Designing a nanobody against ferrous iron transport protein A

The target is ferrous iron transport protein A from a Lentisphaerota bacterium: MEKVLTGSEMTLADLPIGMKAVIVGMTDAMRGRKKFADAGMVAGTELAMEGHAPFGSLLRVRVMDSSLTLHKNDGANILVKAY

The starting nanobody, numbered sequentially along its chain: QVQLQESGGGLVQAGGSLRLSCAASGNTDRIRVMGWYRQAPGKERELVASISSGGDTEYADSVKGRFTISRDNAKNTVYLQMNSLKPEDTAVYYCAANVLLYEDPDGGTQLYRQYWGQGTQVTVSS

This is the structural model for those sequences.
């Protein structure tokens, strides 16, 4: 399962607006993993890229019933597979 | 849990003004950003204006000079003063609040949960 922590070809930061993806894993550089997991961001979870937010480089994503906002630098550490 | 209640929408003639209000209630102490988004039929929801807890503001280019966001921290309420309204401003306007879930001690990694109001219709007739 977790070989995707390295070598993944797409990150959440690269996911186009309007697309859905499944989280595959996170890189070793990711911080706050437990809090992200508590918010539903774990391998196997489906998400949708809803937009980019106003204050700089924030990503706005939907995970289940929650809207979450994170910096795109953190999104670059979240590996996804688009579908 | 944060609940957001919008008010102030309605029908107005082009060139007119409206003032939207959004009151936040519940666990409001970790709200870091509040703002307004809008969605016209057939279009994506877009940012209109936002204001941070530190007072920094940001506006969509299409509303700069016409709209002003402000806040009353004592009431956890934000306002959007909309002047010189145009038919293209017609949309459902949604209040949003970003609540901090996680922040590194040095501020590097941040995660927010975004709460939304139910929306208020603004219709600008020509």
């Amino acid at each position: 399962m977790e070989k995707v922590l390295t070598g993944s070809e797409m990150t959440l930061a690269d996911l186009p607006i309007g697309m859905k993806a499944v989280i595959v894993g996170m890189t070793d550089a990711m911080r706050g993993r437990k809090k992200f997991a508590d918010a539903g961001m774990v391998a196997g979870t489906e998400l949708a890229m809803e937009g980019h937010a106003p204050f700089g480089s924030l990503l706005r994503v939907r995970v289940m019933d929650s809207s979450l906002t994170l910096h795109k630098n953190d999104g670059a550490n979240i590996l996804v597979k688009a579908y | 849990q944060v609940q957001l209640q919008e008010s102030g929408g309605g029908l107005v003639q082009a060139g007119g003004s409206l003032r939207l209000s959004c009151a936040a209630s519940g666990n409001t102490d970790r709200i870091r950003v509040m703002g307004w988004y809008r969605q016209a039929p057939g279009k994506e929801r877009e940012l209109v204006a936002s204001i941070s807890s530190g007072g920094d503001t940001e506006y969509a280019d299409s509303v700069k000079g016409r709209f002003t966001i402000s806040r009353d921290n004592a009431k956890n309420t934000v306002y959007l003063q909309m002047n010189s309204l145009k038919p293209e401003d017609t949309a459902v306007y949604y209040c949003a609040a970003n609540v901090l879930l996680y922040e590194d001690p040095d501020g590097g990694t941040q995660l927010y949960r975004q709460y939304w109001g139910q929306g208020t219709q603004v219709t600008v007739s020509s």

All structures and binding effects described here are computed predictions, not measurements.

In the starting binder, the first baseline, CDR3 residue L111 rests on target F36, while P105 has no steady contact. Where does the P105L, L111V variant stand in predicted binding? Far behind, with no reliable pose. Valine may be too short to reach F36, or losing proline may loosen the loop.

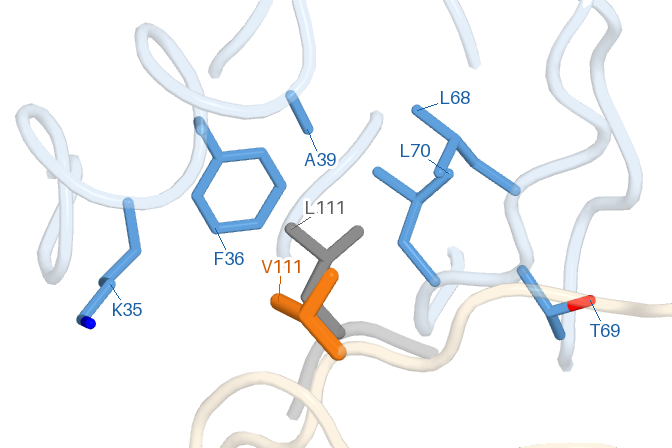
L111V overlaid on the baseline pose near target F36 and L70, with old side chains gray, new ones orange and target residues blue. Here and below, any dashes link polar atoms that lie close in one sampled model; the discussion ignores those that don't recur across predictions.

Binder E58 in CDR2 lies against target P54 and F55, and Y102 in CDR3 against target G32 and K35. Do E58S and Y102N raise, lower or preserve predicted binding? They lower it sharply, leaving no dependable model of the complex. Both side chains shrink, which probably weakens two separate patches at once.

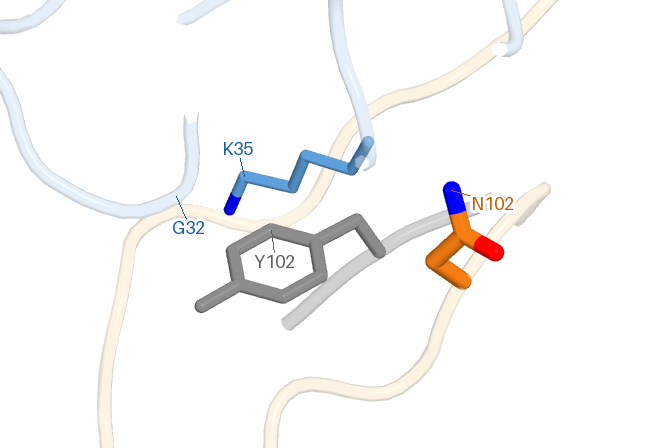
Y102N beside target G32 and K35.

The binder's D104 forms a salt bridge with target R31, and L111 covers target F36. Does combining D104S with L111T reduce affinity? Yes, predicted affinity falls steeply, and the binder finds no convincing placement. Serine cannot supply the negative charge, and threonine is shorter and more polar than leucine; either could be responsible.

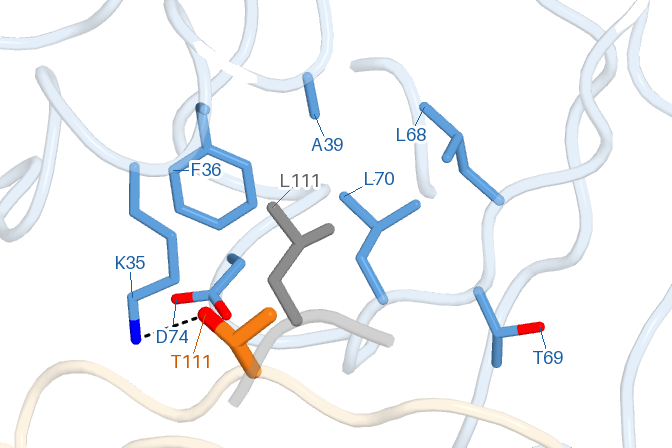
L111T near target F36, L68 and L70.

Binder V33 in CDR1 touches target F55, and Y102 meets target G32 and K35. Is the V33R, Y102E variant a poorer binder than the baseline? Yes, it is predicted to be much poorer, with no trustworthy pose. Putting charges in place of a small hydrophobe and an aromatic ring plausibly spoils the packing, even with K35 nearby to attract glutamate.

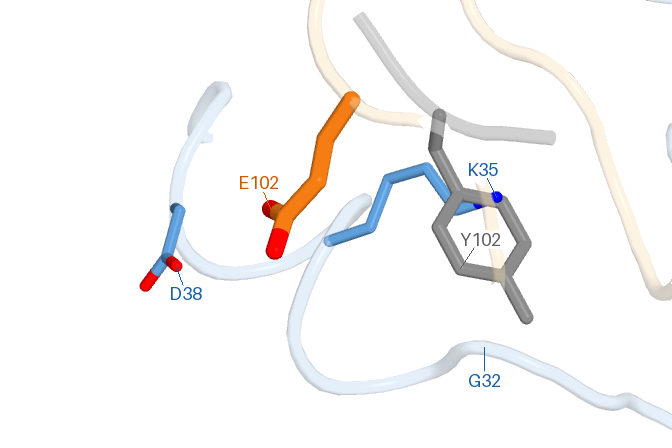
Y102E near target G32, K35 and D38.

CDR3 residue L101 only grazes target K35, A39 and L68. Is L101I expected to be enhancing, neutral or detrimental for affinity? Neutral, so it is not kept. Isoleucine grazes the same residues, and this loose contact seems indifferent to how the side chain branches.

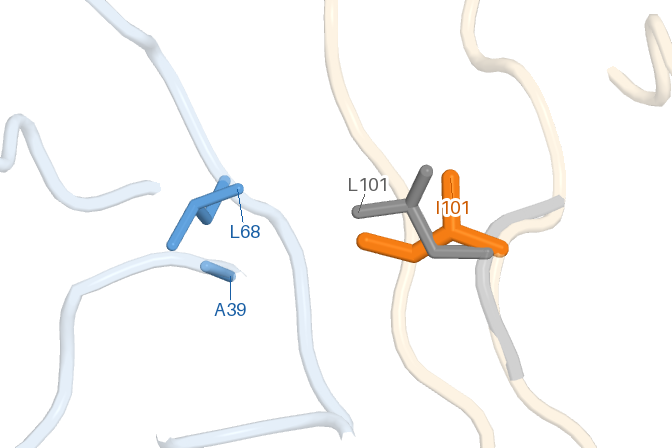
L101I near target A39 and L68.

Binder P105 has no lasting contact, and L111 sits on target F36. Where does the P105E, L111F variant stand against the baseline? Far behind in predicted binding, without a reliable pose. Phenylalanine may be too bulky for this site, although the loss of proline offers another explanation.

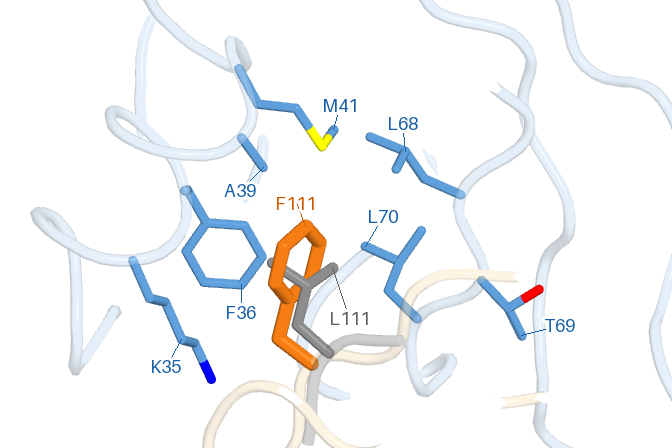
L111F among target F36, A39, M41 and L70.

The binder's V33 rests on target F55. Does V33I raise, lower or preserve predicted binding? It raises it, and this variant becomes the baseline. Isoleucine reaches target P54 as well as F55, and new hydrogen bonds join binder N98 to target T69 and binder W116 to target S67. The extra carbon probably fills space against the hydrophobic loop and seats the binder more snugly.

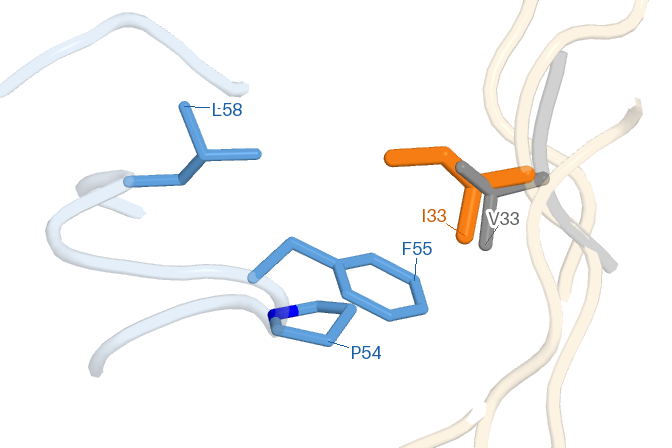
V33I beside target P54, F55 and L58.

CDR2 residue T57 brushes target F55. In CDR3, Y112 lies against target L58 and T69 and bonds to T69 backbone to backbone. Do T57S and Y112R reduce affinity? Yes, predicted affinity decreases. S57 still brushes F55 and R112 retains the backbone bond, but the tyrosine's packing disappears, as does the binder's W116 bond to target S67. Losing the ring is the likelier cause.

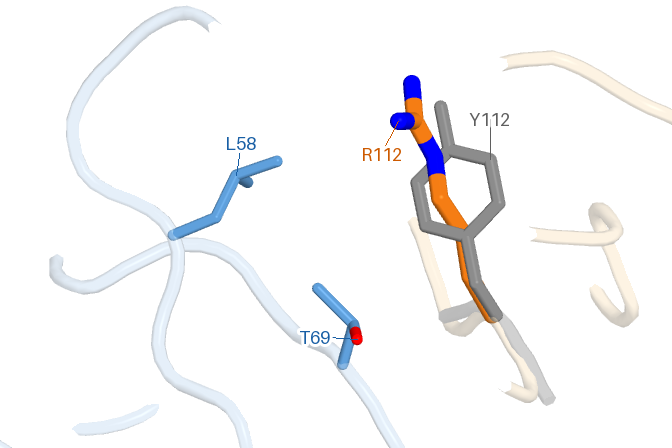
Y112R beside target L58 and T69.

Binder D56 in CDR2 makes only glancing contact with target F55. Is the D56S variant a poorer binder? No, it is predicted to be equivalent, and the baseline stays. Serine has no steady contact, and binder R113 loses its hydrogen bond to target S66, suggesting that neither interaction contributes much.

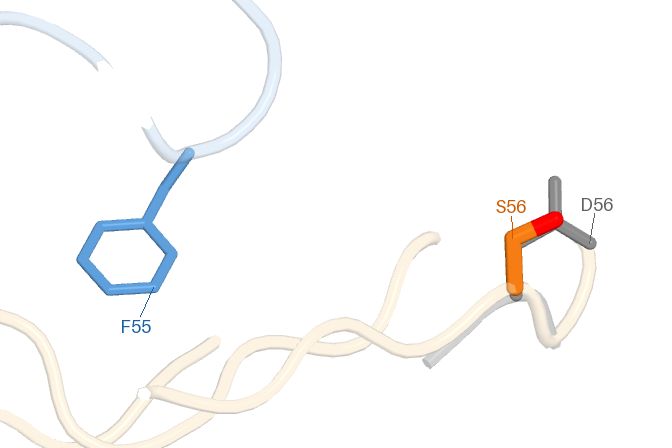
D56S near target F55.

CDR2 residue I51 scarcely meets target F55, while L111 packs against target F36. How should the predicted effect of I51A with L111T be classified? Strongly detrimental, with no credible pose. Threonine again replaces a well-placed leucine, but I51 usually points into a nanobody's core, so trimming it could also unsettle CDR2.

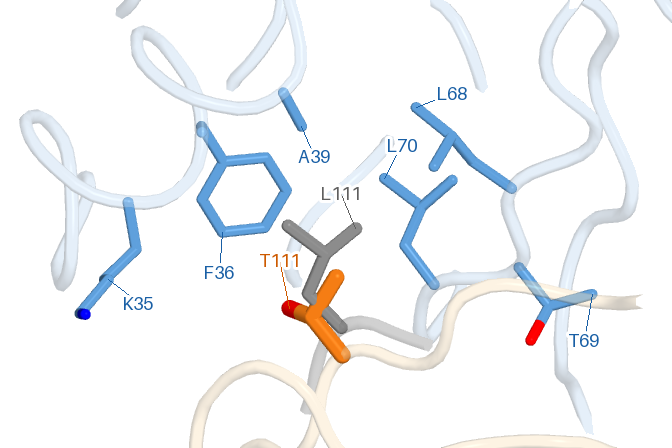
L111T overlaid on the baseline pose near target F36, L68 and L70.

Binder T57 skims target F55, and L100 in CDR3 has no steady target contact. Where does the T57N, L100V variant stand in predicted binding? Ahead of the baseline, so both mutations are carried forward. N57 still only skims F55, and V100 makes no steady contact either. The contacts do not explain the gain.

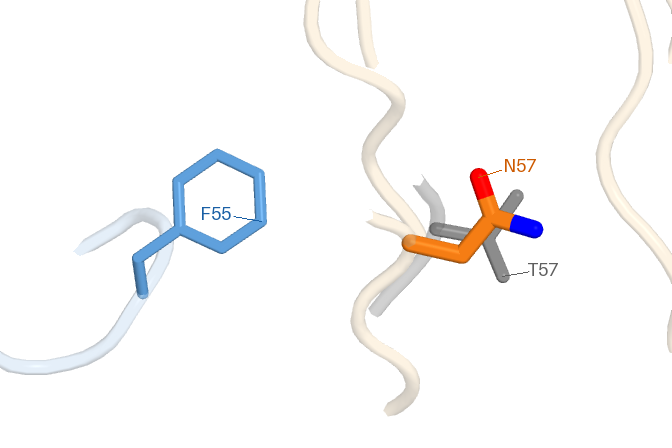
T57N near target F55.

The binder's L101 lightly touches target K35, A39 and L68, while Y112 leans on target L58 and bonds to the T69 backbone. Do L101G and Y112D raise, lower or preserve predicted binding? They lower it greatly. The backbone bond survives, but G101 loses touch and D112 no longer covers L58. Binder Y102 shifts from target G32 toward D38 and A39, and binder T109 leaves target R31 and F36. A flexible glycine and a missing ring may together distort CDR3.

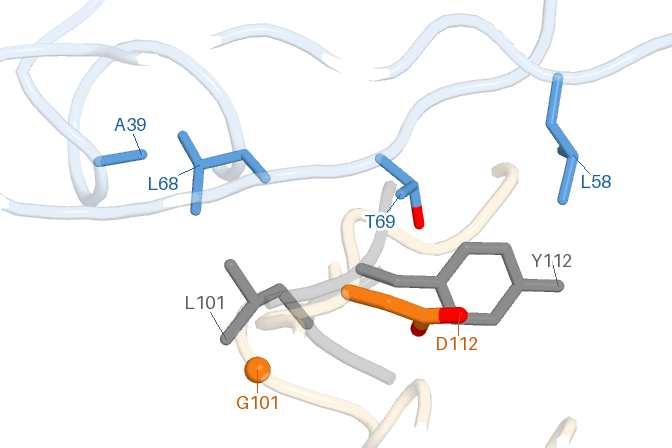
Y112D and L101G near target A39, L58, L68 and T69.

In the current model, binder D56 lies against target F55, and Y102 against target G32 and K35. Do D56L and Y102F reduce affinity? No, predicted affinity holds steady, and neither is kept. Both new residues retain those contacts, though binder T109 leaves target R31. At position 102, the ring appears to matter more than the hydroxyl.

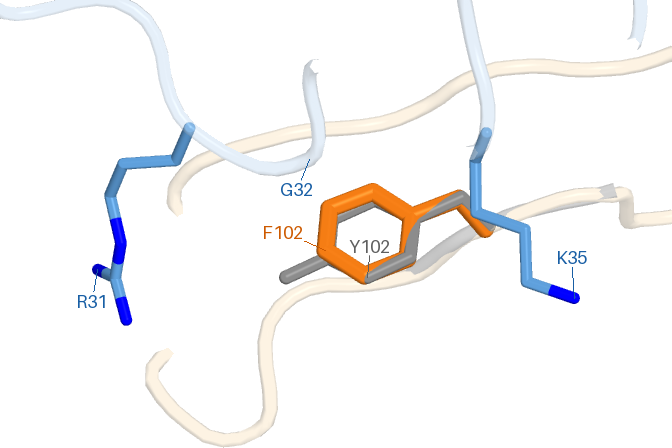
Y102F beside target R31, G32 and K35.

CDR3 residue Q110 rests on target H71, pairs with its backbone, and makes a backbone hydrogen bond to target D74. Is the Q110N variant a poorer binder? Yes, it is predicted to be poorer. Asparagine loses those bonds and only brushes target T69, L70 and H71. Binder T109 moves from target R31 and F36 to K35 and H71, and Y102 leaves target G32. Shortening the side chain by one carbon seems to shift this stretch of the loop.

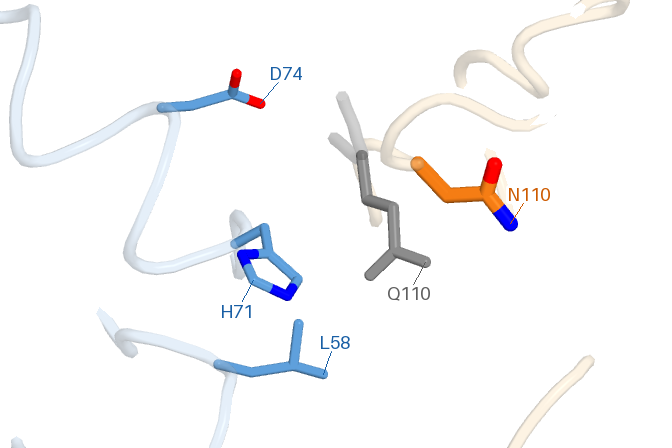
Q110N near target L58, H71 and D74.

At the base of CDR3, N98 hydrogen-bonds to target T69, while Q110 engages target H71 and D74. Is N98D with Q110H expected to be enhancing, neutral or detrimental? Enhancing, and both join the baseline. D98 keeps the T69 bond. H110 preserves the backbone pairing with H71, and both packs against and hydrogen-bonds to D74. Binder Y102 gains target F36 and L111 gains target L70, although T109 gives up R31, F36 and D74. Histidine plausibly suits the acidic D74, but the aspartate may share the credit.

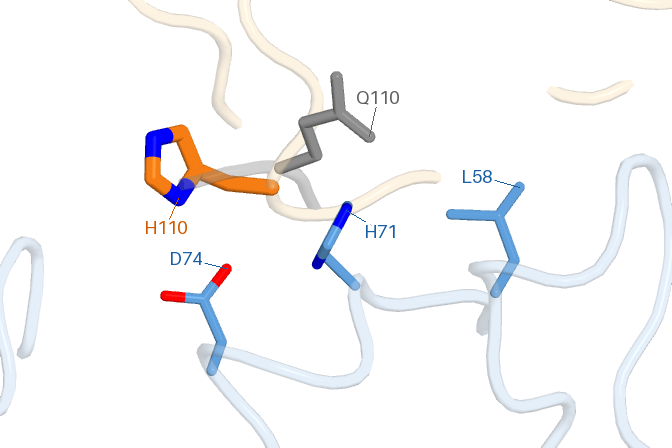
Q110H near target L58, H71 and D74.

Binder H110 holds target H71 and D74, and Q114 in CDR3 lies along target S67, bonded backbone to backbone. Where does the H110E, Q114E variant stand in predicted binding? Far behind the baseline, with no dependable pose. Glutamate at 110 would probably repel D74, and the second new charge may further disturb pairing with the target's strand.

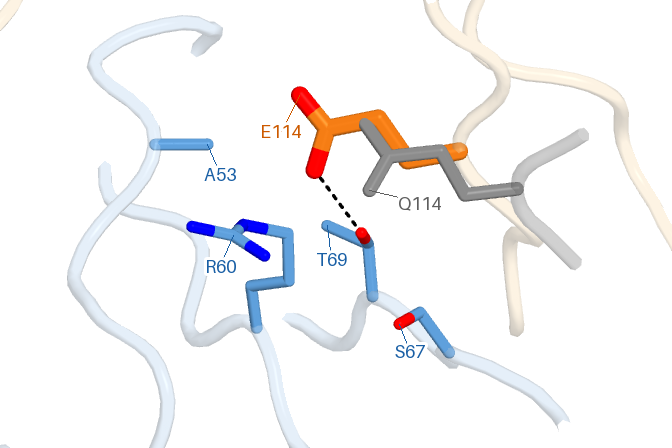
Q114E near target R60, S67 and T69.

The binder's D98 bonds to target T69, and Y102 spans target R31, G32, K35 and F36. Do D98M and Y102D raise, lower or preserve predicted binding? They lower it substantially. M98 touches T69 without a hydrogen bond, and D102 retains only K35. Binder Q114 picks up a bond to T69, but H110 loses its backbone pairing with target H71, and L111 leaves target L70. A small acid apparently cannot replace the ring's broad surface, and the lost D98 bond may add to the cost.

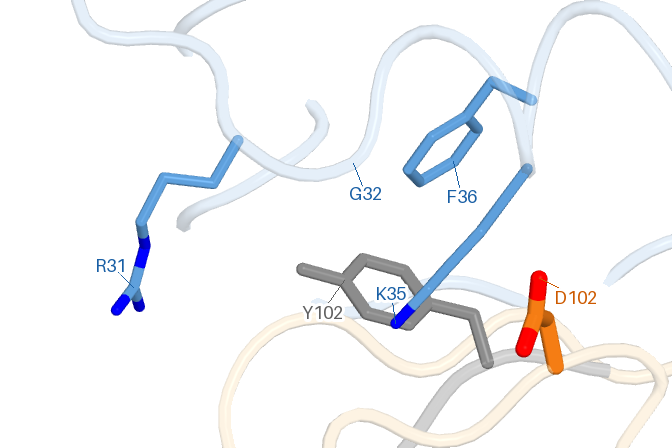
Y102D near target R31, G32, K35 and F36.

Binder D56 and N57 both sit at the fringe of target F55. Do D56S and the reversion N57T reduce affinity? No, predicted affinity is about the same, and the baseline is unchanged. Neither new residue has a steady contact. These positions look peripheral, which hints that L100V mattered more in the earlier pair, though it is never tested alone.

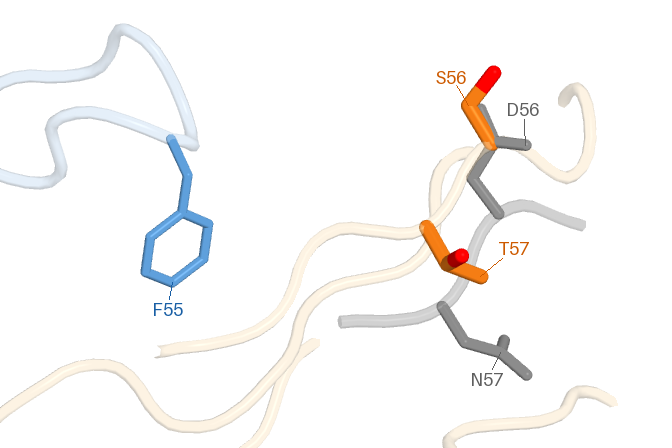
D56S and N57T near target F55.

The binder's L111 packs against target F36 and L70, and Y112 bonds to the backbone of target T69. Is the L111I, Y112E variant a poorer binder? Yes, it is predicted to be far poorer. I111 contacts K35 and F36 but misses L70, while E112 keeps the backbone bond and touches T69. Binder D98 gains a salt bridge to target R60, yet L47 leaves target P54 and E58 loses its bond to the F55 backbone. Altered branching and a charge in place of a ring may tilt the whole binder.

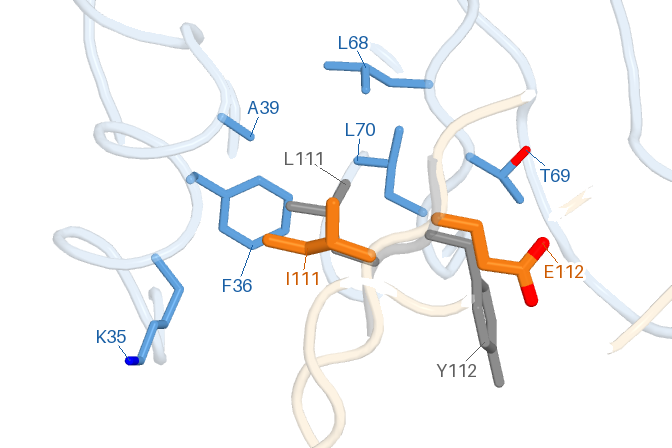
L111I and Y112E near target F36, L68, T69 and L70.

The best design carries V33I, T57N, N98D, L100V and Q110H. It is predicted to bind far better than the start, with moderate confidence in the modelled interface.

Its sequence is: QVQLQESGGGLVQAGGSLRLSCAASGNTDRIRIMGWYRQAPGKERELVASISSGGDNEYADSVKGRFTISRDNAKNTVYLQMNSLKPEDTAVYYCAADVVLYEDPDGGTHLYRQYWGQGTQVTVSS

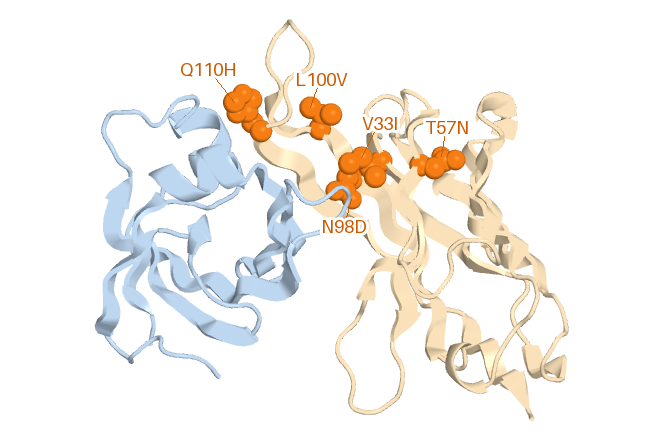
The final complex, with the target pale blue, the binder pale orange and side chains that differ from the start shown as orange spheres.

The predictions favor a binder that covers the target's P54 and F55 loop, using I33 alongside L47, S50, S52 and E58. At position 33, isoleucine is preferred to valine. They also favor CDR3 running along the target's strand, with the backbones of H110, Y112 and Q114 paired to H71, T69 and S67. Position 98 suits a short hydrogen-bonding side chain facing target T69, and position 110 suits histidine facing target D74, a pair of choices that improves the model together.

Around target G32, K35, F36 and L70, the models favor an aromatic ring at binder position 102 and leucine at 111. Tyrosine is also best retained at 112. Every replacement at 111 or 112 fares worse, though always alongside another mutation. The changes to avoid, on these predictions, are small polar or acidic residues at 102, charges at 112, asparagine at 110 and probably acids facing target D74. Binder positions 56 and 57 appear to leave the most room for variation.